Designing a minibinder against a Rhodobacterales 1,4-dihydroxy-2-naphthoyl-CoA hydrolase

Target sequence: MYEFHQKVLFKHCDPAGIVFFPRYYEMVNDCVEAFFADVLDWPFEAMHQKGAVPTRAIETEFLAPSRHGDALVLEMRIVALGRTSCAYTLTARCDGAPRFTHRATLVNVTADGRPTAWPTPVAVTLAQWKDLP

Starting binder sequence: MREEFDPEAFEITRAGDRRLEARLDGDVRARFEIRDGRLRVTIRFPLATNPFLLDTVERLAPVFERLLRQ

Modelled complex:
């Protein structure tokens, strides 16, 4: 499981100090980018020179509100690996209590948008992470 | 890749008391639904980069809140 820490900032919140739900997707995107850099050794700025890793699908369920100042932990797991695609789950927690659950499928594409196989080192690492409890 | 998906092109319809659907050329591409008091969001794109996905969610969220908060 990969952990990404995000404090709820003023910019994430509506006037009542509660996270406006699209801001959670900024946090998710930052978590995925950090995972690629830290775990896959394939940061987005290097990868984007030759291609991209767009999202094909998401499903998100919002379970409880978060407030300005909450310390969120985003818990990301690799749950499926294909030749050109990868599915992950992500649960955001505050003090152990879940705030939202999220699932998504990423696709590795060439510069012209065609699905392409993961680089071998990336595929090996993703497979190892898929097997983790 | 940003220019492959225009959020302004969505047709937004209410699909019940607690569900909105956003369609592009007749296909449901996003669904916002309140189920058991919880918001559930499903989005399917023909491959969207993260900034384009975020922009899409941002543009649809106020429509959802306005129409489902009645």
């Amino acid at each position: 499981m990969y952990e990404f820490h995000q404090k709820v900032l003023f910019k994430h919140c509506d006037p009542a100090g509660i996270v406006f739900f699209p801001r959670y997707y900024e946090m998710v995107n930052d978590c995925v980018e950090a995972f690629f850099a830290d775990v896959l050794d394939w940061p987005f700025e290097a990868m984007h020179q030759k291609g991209a890793v767009p999202t094909r699908a998401i499903e998100t369920e919002f379970l409880a509100p978060s407030r300005h100042g909450d310390a969120l932990v985003l818990e990301m797991r690799i749950v499926a690996l294909g030749r050109t695609s990868c599915a992950y789950t992500l649960t955001a927690r505050c003090d152990g209590a879940p705030r939202f659950t999220h699932r998504a499928t990423l696709v590795n594409v060439t510069a012209d948008g065609r699905p392409t196989a993961w680089p071998t080192p990336v595929a090996v690492t993703l497979a190892q992470w898929k097997d983790l409890p | 890749m940003r220019e492959e998906f225009d959020p302004e092109a969505f047709e937004i319809t209410r699909a019940g008391d607690r569900r909105l659907e956003a369609r592009l050329d007749g296909d449901v591409r996003a669904r916002f639904e309140i189920r058991d008091g919880r918001l559930r969001v499903t989005i399917r794109f023909p491959l969207a980069t993260n900034p384009f996905l975020l922009d899409t969610v941002e543009r649809l969220a106020p429509v959802f809140e306005r129409l489902l908060r009645q």

All structures and outcomes here are computed, not measured, with each design judged at its predicted interface.

1. What does E65→W do in the first helix of the starting binder, the initial parent? Prediction: the mutant scores level with the parent and is set aside. E65 only grazes target F20 and F21, whereas tryptophan settles against F21. Pairing aromatic rings is chemically reasonable, but this added contact brings no evident benefit.

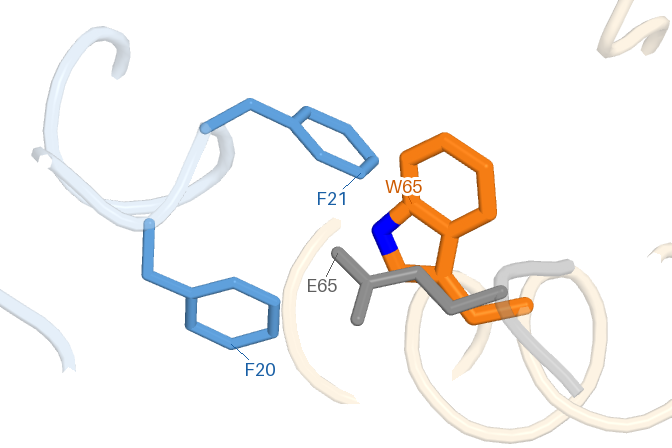
The E65→W swap beside target F20 and F21, with the old side chain gray, the new one orange and the target's residues blue. Throughout, dashed lines are the polar contacts of just the one model drawn; the text follows the consensus of the predictions, so the two can differ.

2. How does the binder fare with T49→V, in the loop before that helix, and F64→Y, within it? Prediction: it scores about the same, so the parent stays. Valine gives up threonine's faint touch on target P54, while tyrosine rests more fully on target F21 than phenylalanine does. Binder F45 gains contact with target T55 and R56, but the backbone hydrogen bond from binder A48 to T55 disappears, as do contacts with target N29 and F20. The gains and losses may cancel.

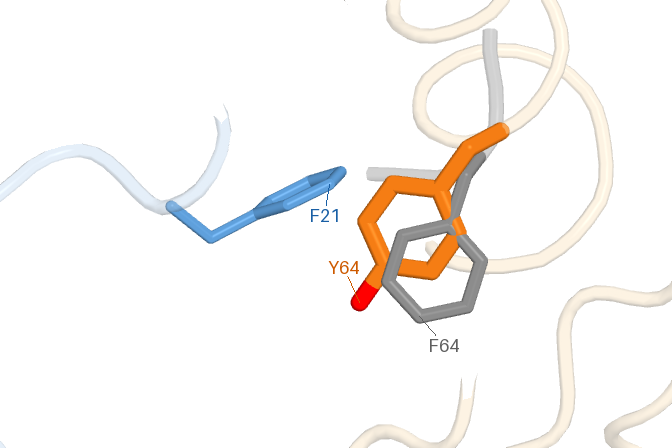
The F64→Y swap with target F21.

3. What follows from R38→H, in the binder's fourth strand, together with L54→V in the first helix? Prediction: this mutant is a better predicted binder and becomes the parent. Histidine keeps arginine's contacts with target E61 and L63 and adds a hydrogen bond to E61. Valine lies against target Y25 as well as E26. Binder E58 also ceases to sit close to target E26, which may ease repulsion between the acids. Because the swaps arrive together, neither can take the credit alone.

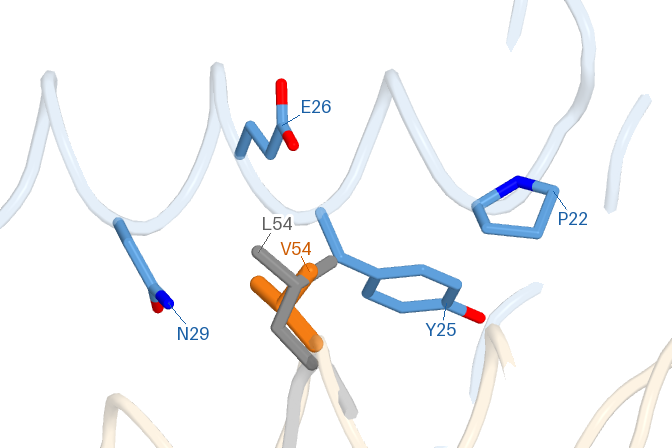
The L54→V swap among target P22, Y25, E26 and N29.

4. What is the effect of A48→Y, in the loop between the binder's fourth strand and first helix? Prediction: the outcome is essentially unchanged, and alanine stays. A48 brushes target P54 and T55 in this parent, and the much larger tyrosine finds no lasting partner. The position seems to tolerate bulk without putting it to use.

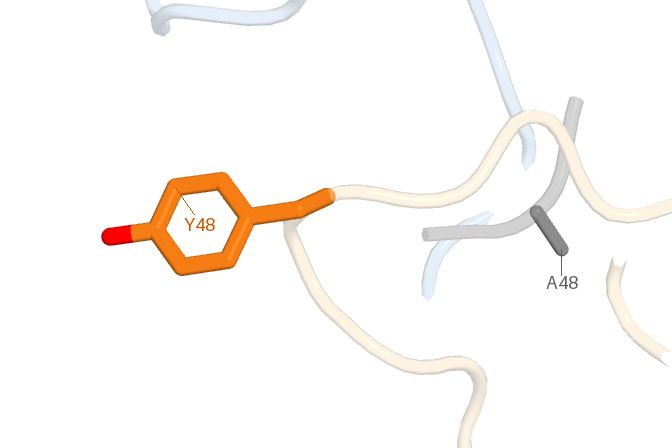
The A48→Y swap, with the old binder laid onto the new pose and no target residue near enough to draw.

5. How does L39→H, in the fourth strand, compare with the parent? Prediction: it is a poorer predicted binder and is dropped. Leucine touches both F21 and F62 of the target and makes a backbone hydrogen bond with F62. Histidine preserves the bond and the F62 contact but loses F21, while binder E58 picks up target P22. A polar ring is probably a worse match than leucine for these oily phenylalanines, even with the backbone pairing intact.

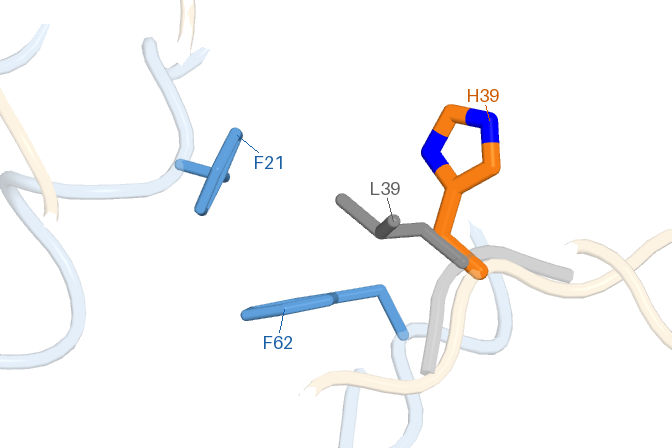
The L39→H swap with target F21 and F62.

6. What happens with L47→Q, in the loop just after the fourth strand? Prediction: the mutant scores above the parent and replaces it. Neither leucine nor glutamine holds a consistent contact with the target in this comparison, so the contacts do not explain the gain. A polar side chain may simply be more comfortable in a loop open to water.

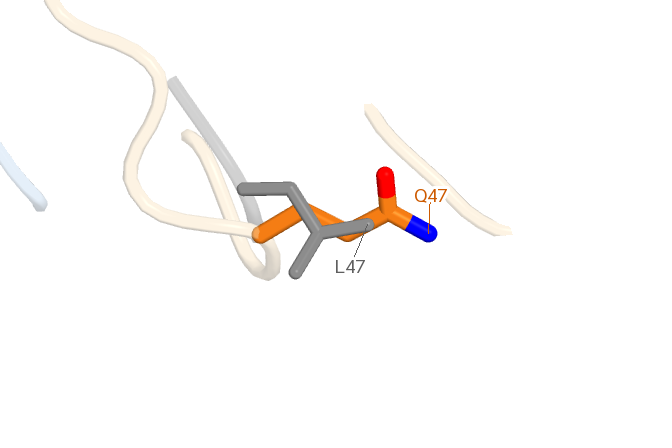
The L47→Q swap, with no target residue close enough to be shown.

7. Where does I43→R, in the fourth strand, leave the design? Prediction: it scores far below the parent and is discarded. Isoleucine lies against target I58, and their backbones are hydrogen bonded. With arginine, the binder cannot be placed reliably on the target, so there are no new contacts to interpret. A long, charged side chain plausibly disrupts a nonpolar spot where the strands of the two proteins meet.

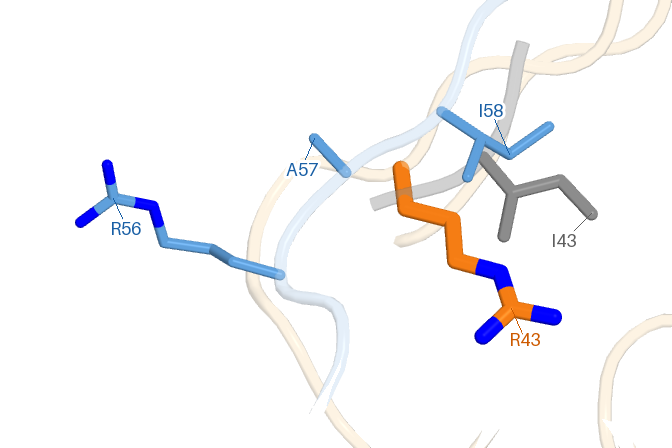
The I43→R swap near target R56, A57 and I58, with the mutant laid onto the earlier design's pose.

8. What comes of L53→I in the first helix? Prediction: the result is a better predicted binder, which takes over as parent. Leucine contacts target Y25 and I58, and isoleucine reaches both while adding T55. The neighboring loop also engages: binder Q47 meets target P54 and hydrogen bonds to the backbone of target G113, and binder A48 forms a backbone bond with T55, although binder F45 loses its packing against target R56. Since the side chains are the same size, shape is the likely cause, with isoleucine's earlier branch filling this site better.

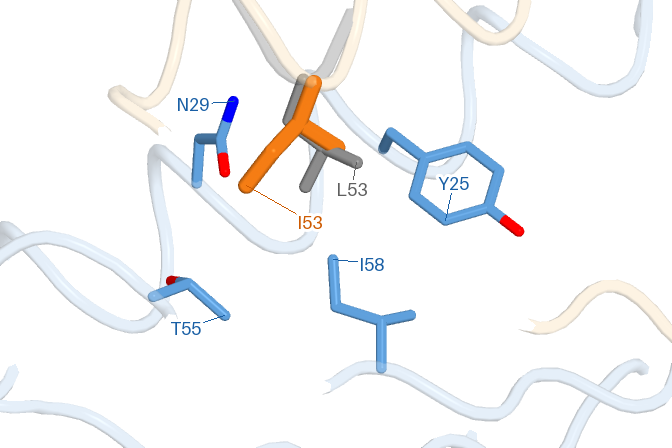
The L53→I swap among target Y25, N29, T55 and I58.

9. How does the binder's loop respond to Q47→P? Prediction: the mutant scores below the parent, so glutamine is retained. Proline still touches target P54 but loses both the contact and the hydrogen bond with target G113. Elsewhere, binder N50 gains a hydrogen bond to target T55, and binder R40 loses packing against target E59. Proline cannot donate a hydrogen bond and it constrains the backbone, either of which could account for the decline.

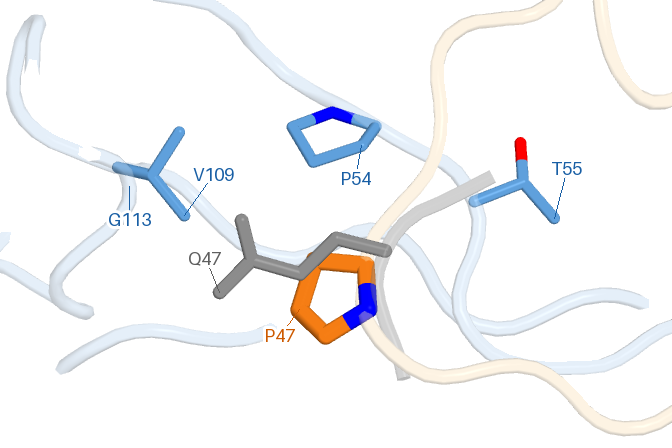
The Q47→P swap with target P54, T55, V109 and G113.

10. What does I53→V do in the first helix? Prediction: it gives a poorer predicted binder, and the parent stands. Valine keeps target T55 but no longer reaches Y25 or I58. Binder F45 makes new contacts with target T55, R56 and I58, evidently without making up the loss. Valine branches like isoleucine but is a carbon smaller, while leucine has the size without that branching, so the site appears to reward both reach and shape.

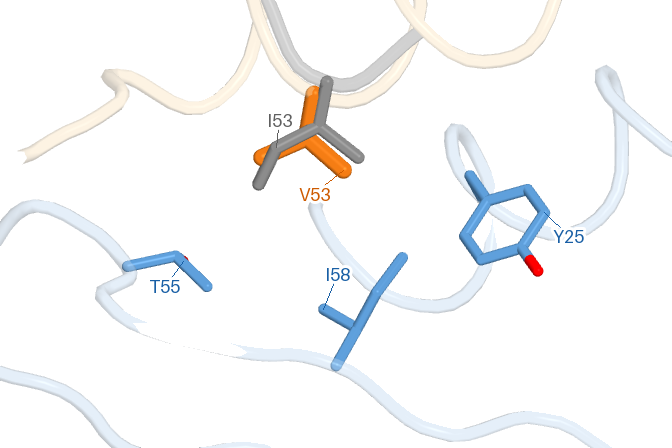
The I53→V swap with target Y25, T55 and I58.

11. What is the result of combining F32→L, in the binder's third strand, with N50→V at the start of the first helix? Prediction: the pair scores above the parent and is carried forward. Leucine only skims target F21, which phenylalanine contacts more fully. Valine stays against target N29, but the hydrogen bond from the backbone at position 50 is gone, and binder V54 draws away from target Y25 and E26. These losses do not explain an improvement, and the contribution of each swap is unknown.

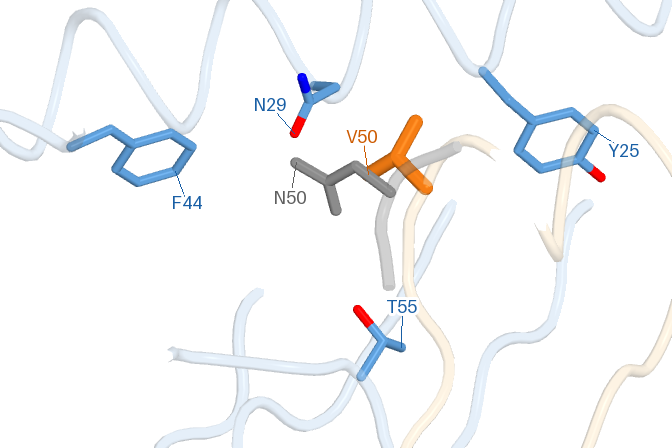
The N50→V swap among target Y25, N29, F44 and T55.

12. How does V54→L, which restores the starting residue in the first helix, turn out? Prediction: there is no appreciable change, and valine remains. In this parent V54 makes only glancing contact with target P22, R23, Y25 and E26, while leucine sits firmly against Y25 and E26. Binder V41 gains target F21 and binder E58 gains packing against target R23, but binder V57 loses F21 and binder R40 loses a salt bridge to target E61. Contacts seem to be redistributed, with either side chain acceptable at 54.

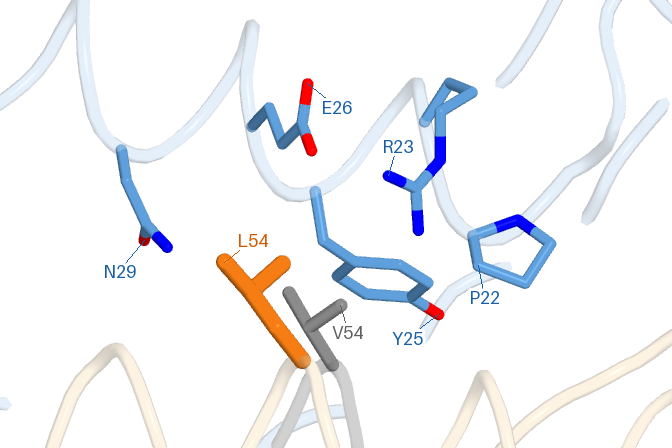
The V54→L swap among target P22, R23, Y25, E26 and N29.

13. What happens when R40→N is made in the fourth strand? Prediction: mutant and parent score alike, so arginine stays. R40 forms salt bridges with target E59 and E61, whereas asparagine offers a hydrogen bond to E59. Binder R35 now makes a salt bridge to E59, and binder T42 also contacts it. These neighbors may compensate, which suggests that the positive charge need not come from position 40.

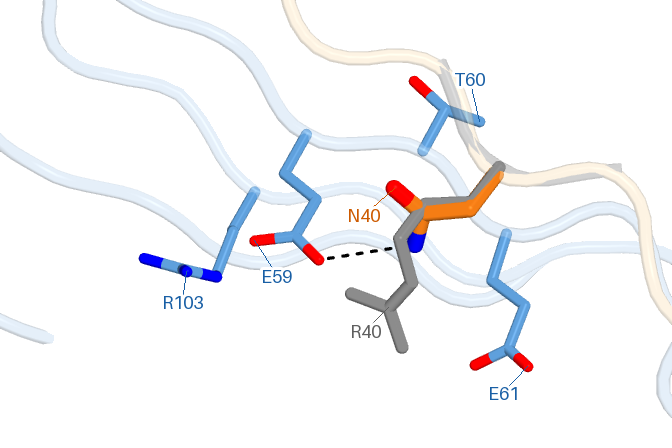
The R40→N swap with target E59, T60, E61 and R103.

14. How do F10→Y, in an early binder loop, and I43→L, in the fourth strand, fare together? Prediction: they make a better predicted binder, the new parent. Position 10 has no persistent target contact with either ring. L43 keeps isoleucine's packing and backbone hydrogen bond with target I58, consistent with a preference for nonpolar residues there. Binder R44 gains a hydrogen bond to the I58 backbone and binder M1 meets target P54, while binder R40 loses its salt bridge to target E61. A subtle reseating of the strand may help, but neither swap is tested alone.

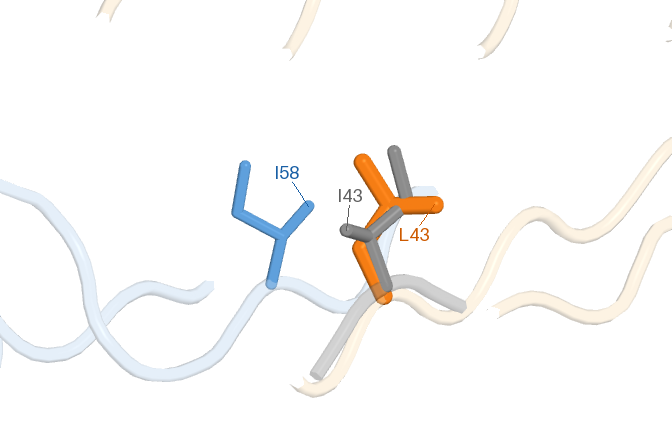
The I43→L swap beside target I58.

15. What do E11→D, in the binder's first strand, and F45→A, in its fourth, do in combination? Prediction: the mutant scores below the parent and is not kept. Neither acid at position 11 engages the target, and alanine preserves the backbone hydrogen bond that F45 makes with target R56. The contacts therefore leave the drop unexplained. Removing the ring could weaken the binder's own packing, but the swap at 11 could also be responsible.

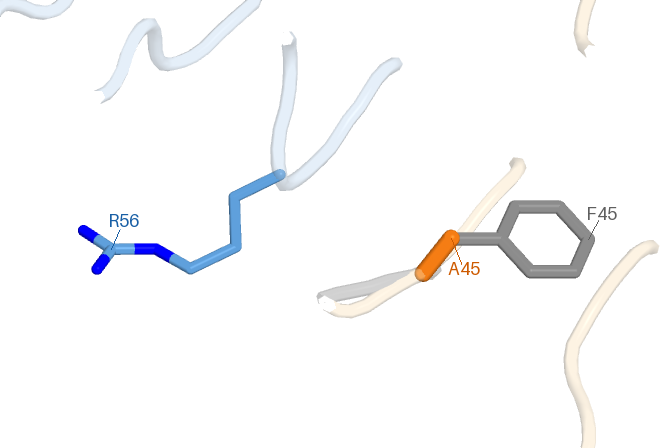
The F45→A swap beside target R56.

16. What is the effect of R14→V in the first strand? Prediction: this is a poorer predicted binder, so R14 is kept. Neither side chain has a regular partner on the target. Binder M1 loses target P54, and binder R40 gains packing against target E59. Any cause is probably indirect, perhaps a change in the binder's fold or overall charge, and the contacts do not settle it.

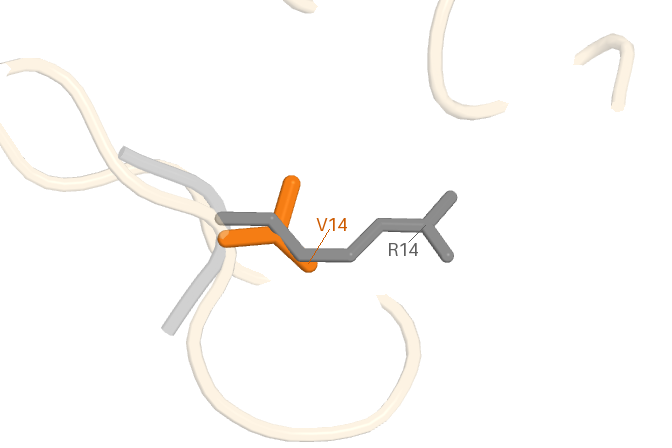
The R14→V swap, with no target residue within drawing range.

17. How does the fourth strand take R40→V together with F45→A? Prediction: the mutant scores below the parent, and both swaps are dropped. Valine touches target E59 and E61 and removes arginine's unfavorable closeness to target R103, but it cannot form the salt bridge to E59, which binder R35 supplies instead. A45 keeps the backbone bond with target R56. Binder Q47 gains packing against target G113, while M1 loses target P54 and R44 loses its bond to target I58. F45→A appears in both this mutant and mutant 15, making it a suspect, though it is never isolated.

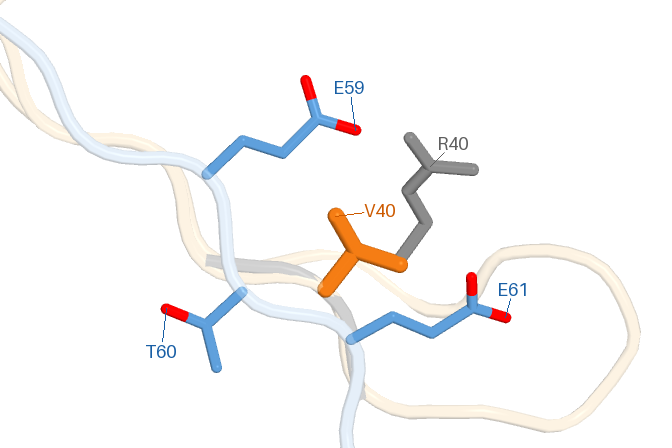
The R40→V swap with target E59, T60 and E61.

The best design overall is mutant 14, which carries F10→Y, F32→L, R38→H, I43→L, L47→Q, N50→V, L53→I and L54→V. It is a far better predicted binder than the starting design, and its interface is modelled with confidence.

Final binder sequence: MREEFDPEAYEITRAGDRRLEARLDGDVRARLEIRDGHLRVTLRFPQATVPFIVDTVERLAPVFERLLRQ

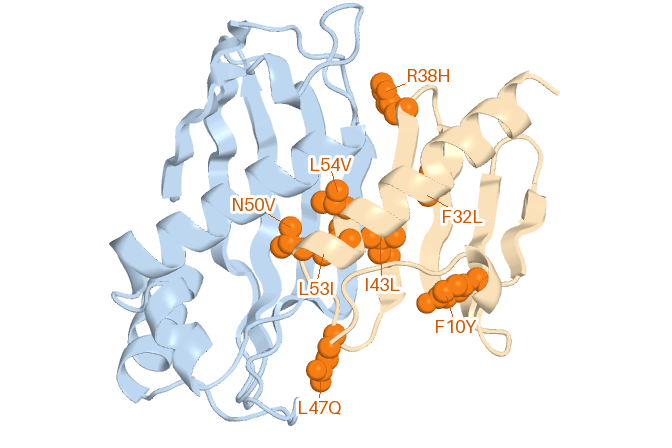
The whole final complex, with the target pale blue, the binder pale orange and the side chains that differ from the start shown as orange spheres.

For this target, the predictions favor a binder strand that pairs with an exposed target strand, with backbone hydrogen bonds from binder positions 39, 41, 43 and 45 to target F62, T60, I58 and R56, extended by binder A48 to target T55. Along that strand they favor aliphatic side chains: leucine at 39 against target F21 and F62, and leucine or isoleucine at 43 against target I58. Polar residues suit the strand's other face, with H38 beside target E61 and either arginine or asparagine at 40 beside target E59.

In the binder's helix, the predictions favor isoleucine at 53, spanning target Y25, T55 and I58. The small nonpolar V57 and A61 cover the patch around target F21, and E58 pairs with target R23, though none of these binder positions is varied. In the connecting loop, glutamine is preferred at 47, where it can reach the backbone of target G113.

The swaps to avoid, on these predictions, are arginine at 43 above all, then histidine at 39, proline at 47 and valine at 53 or 14. Keeping F45 is prudent, and extra bulk at 48, 54 or 65 brings no predicted gain.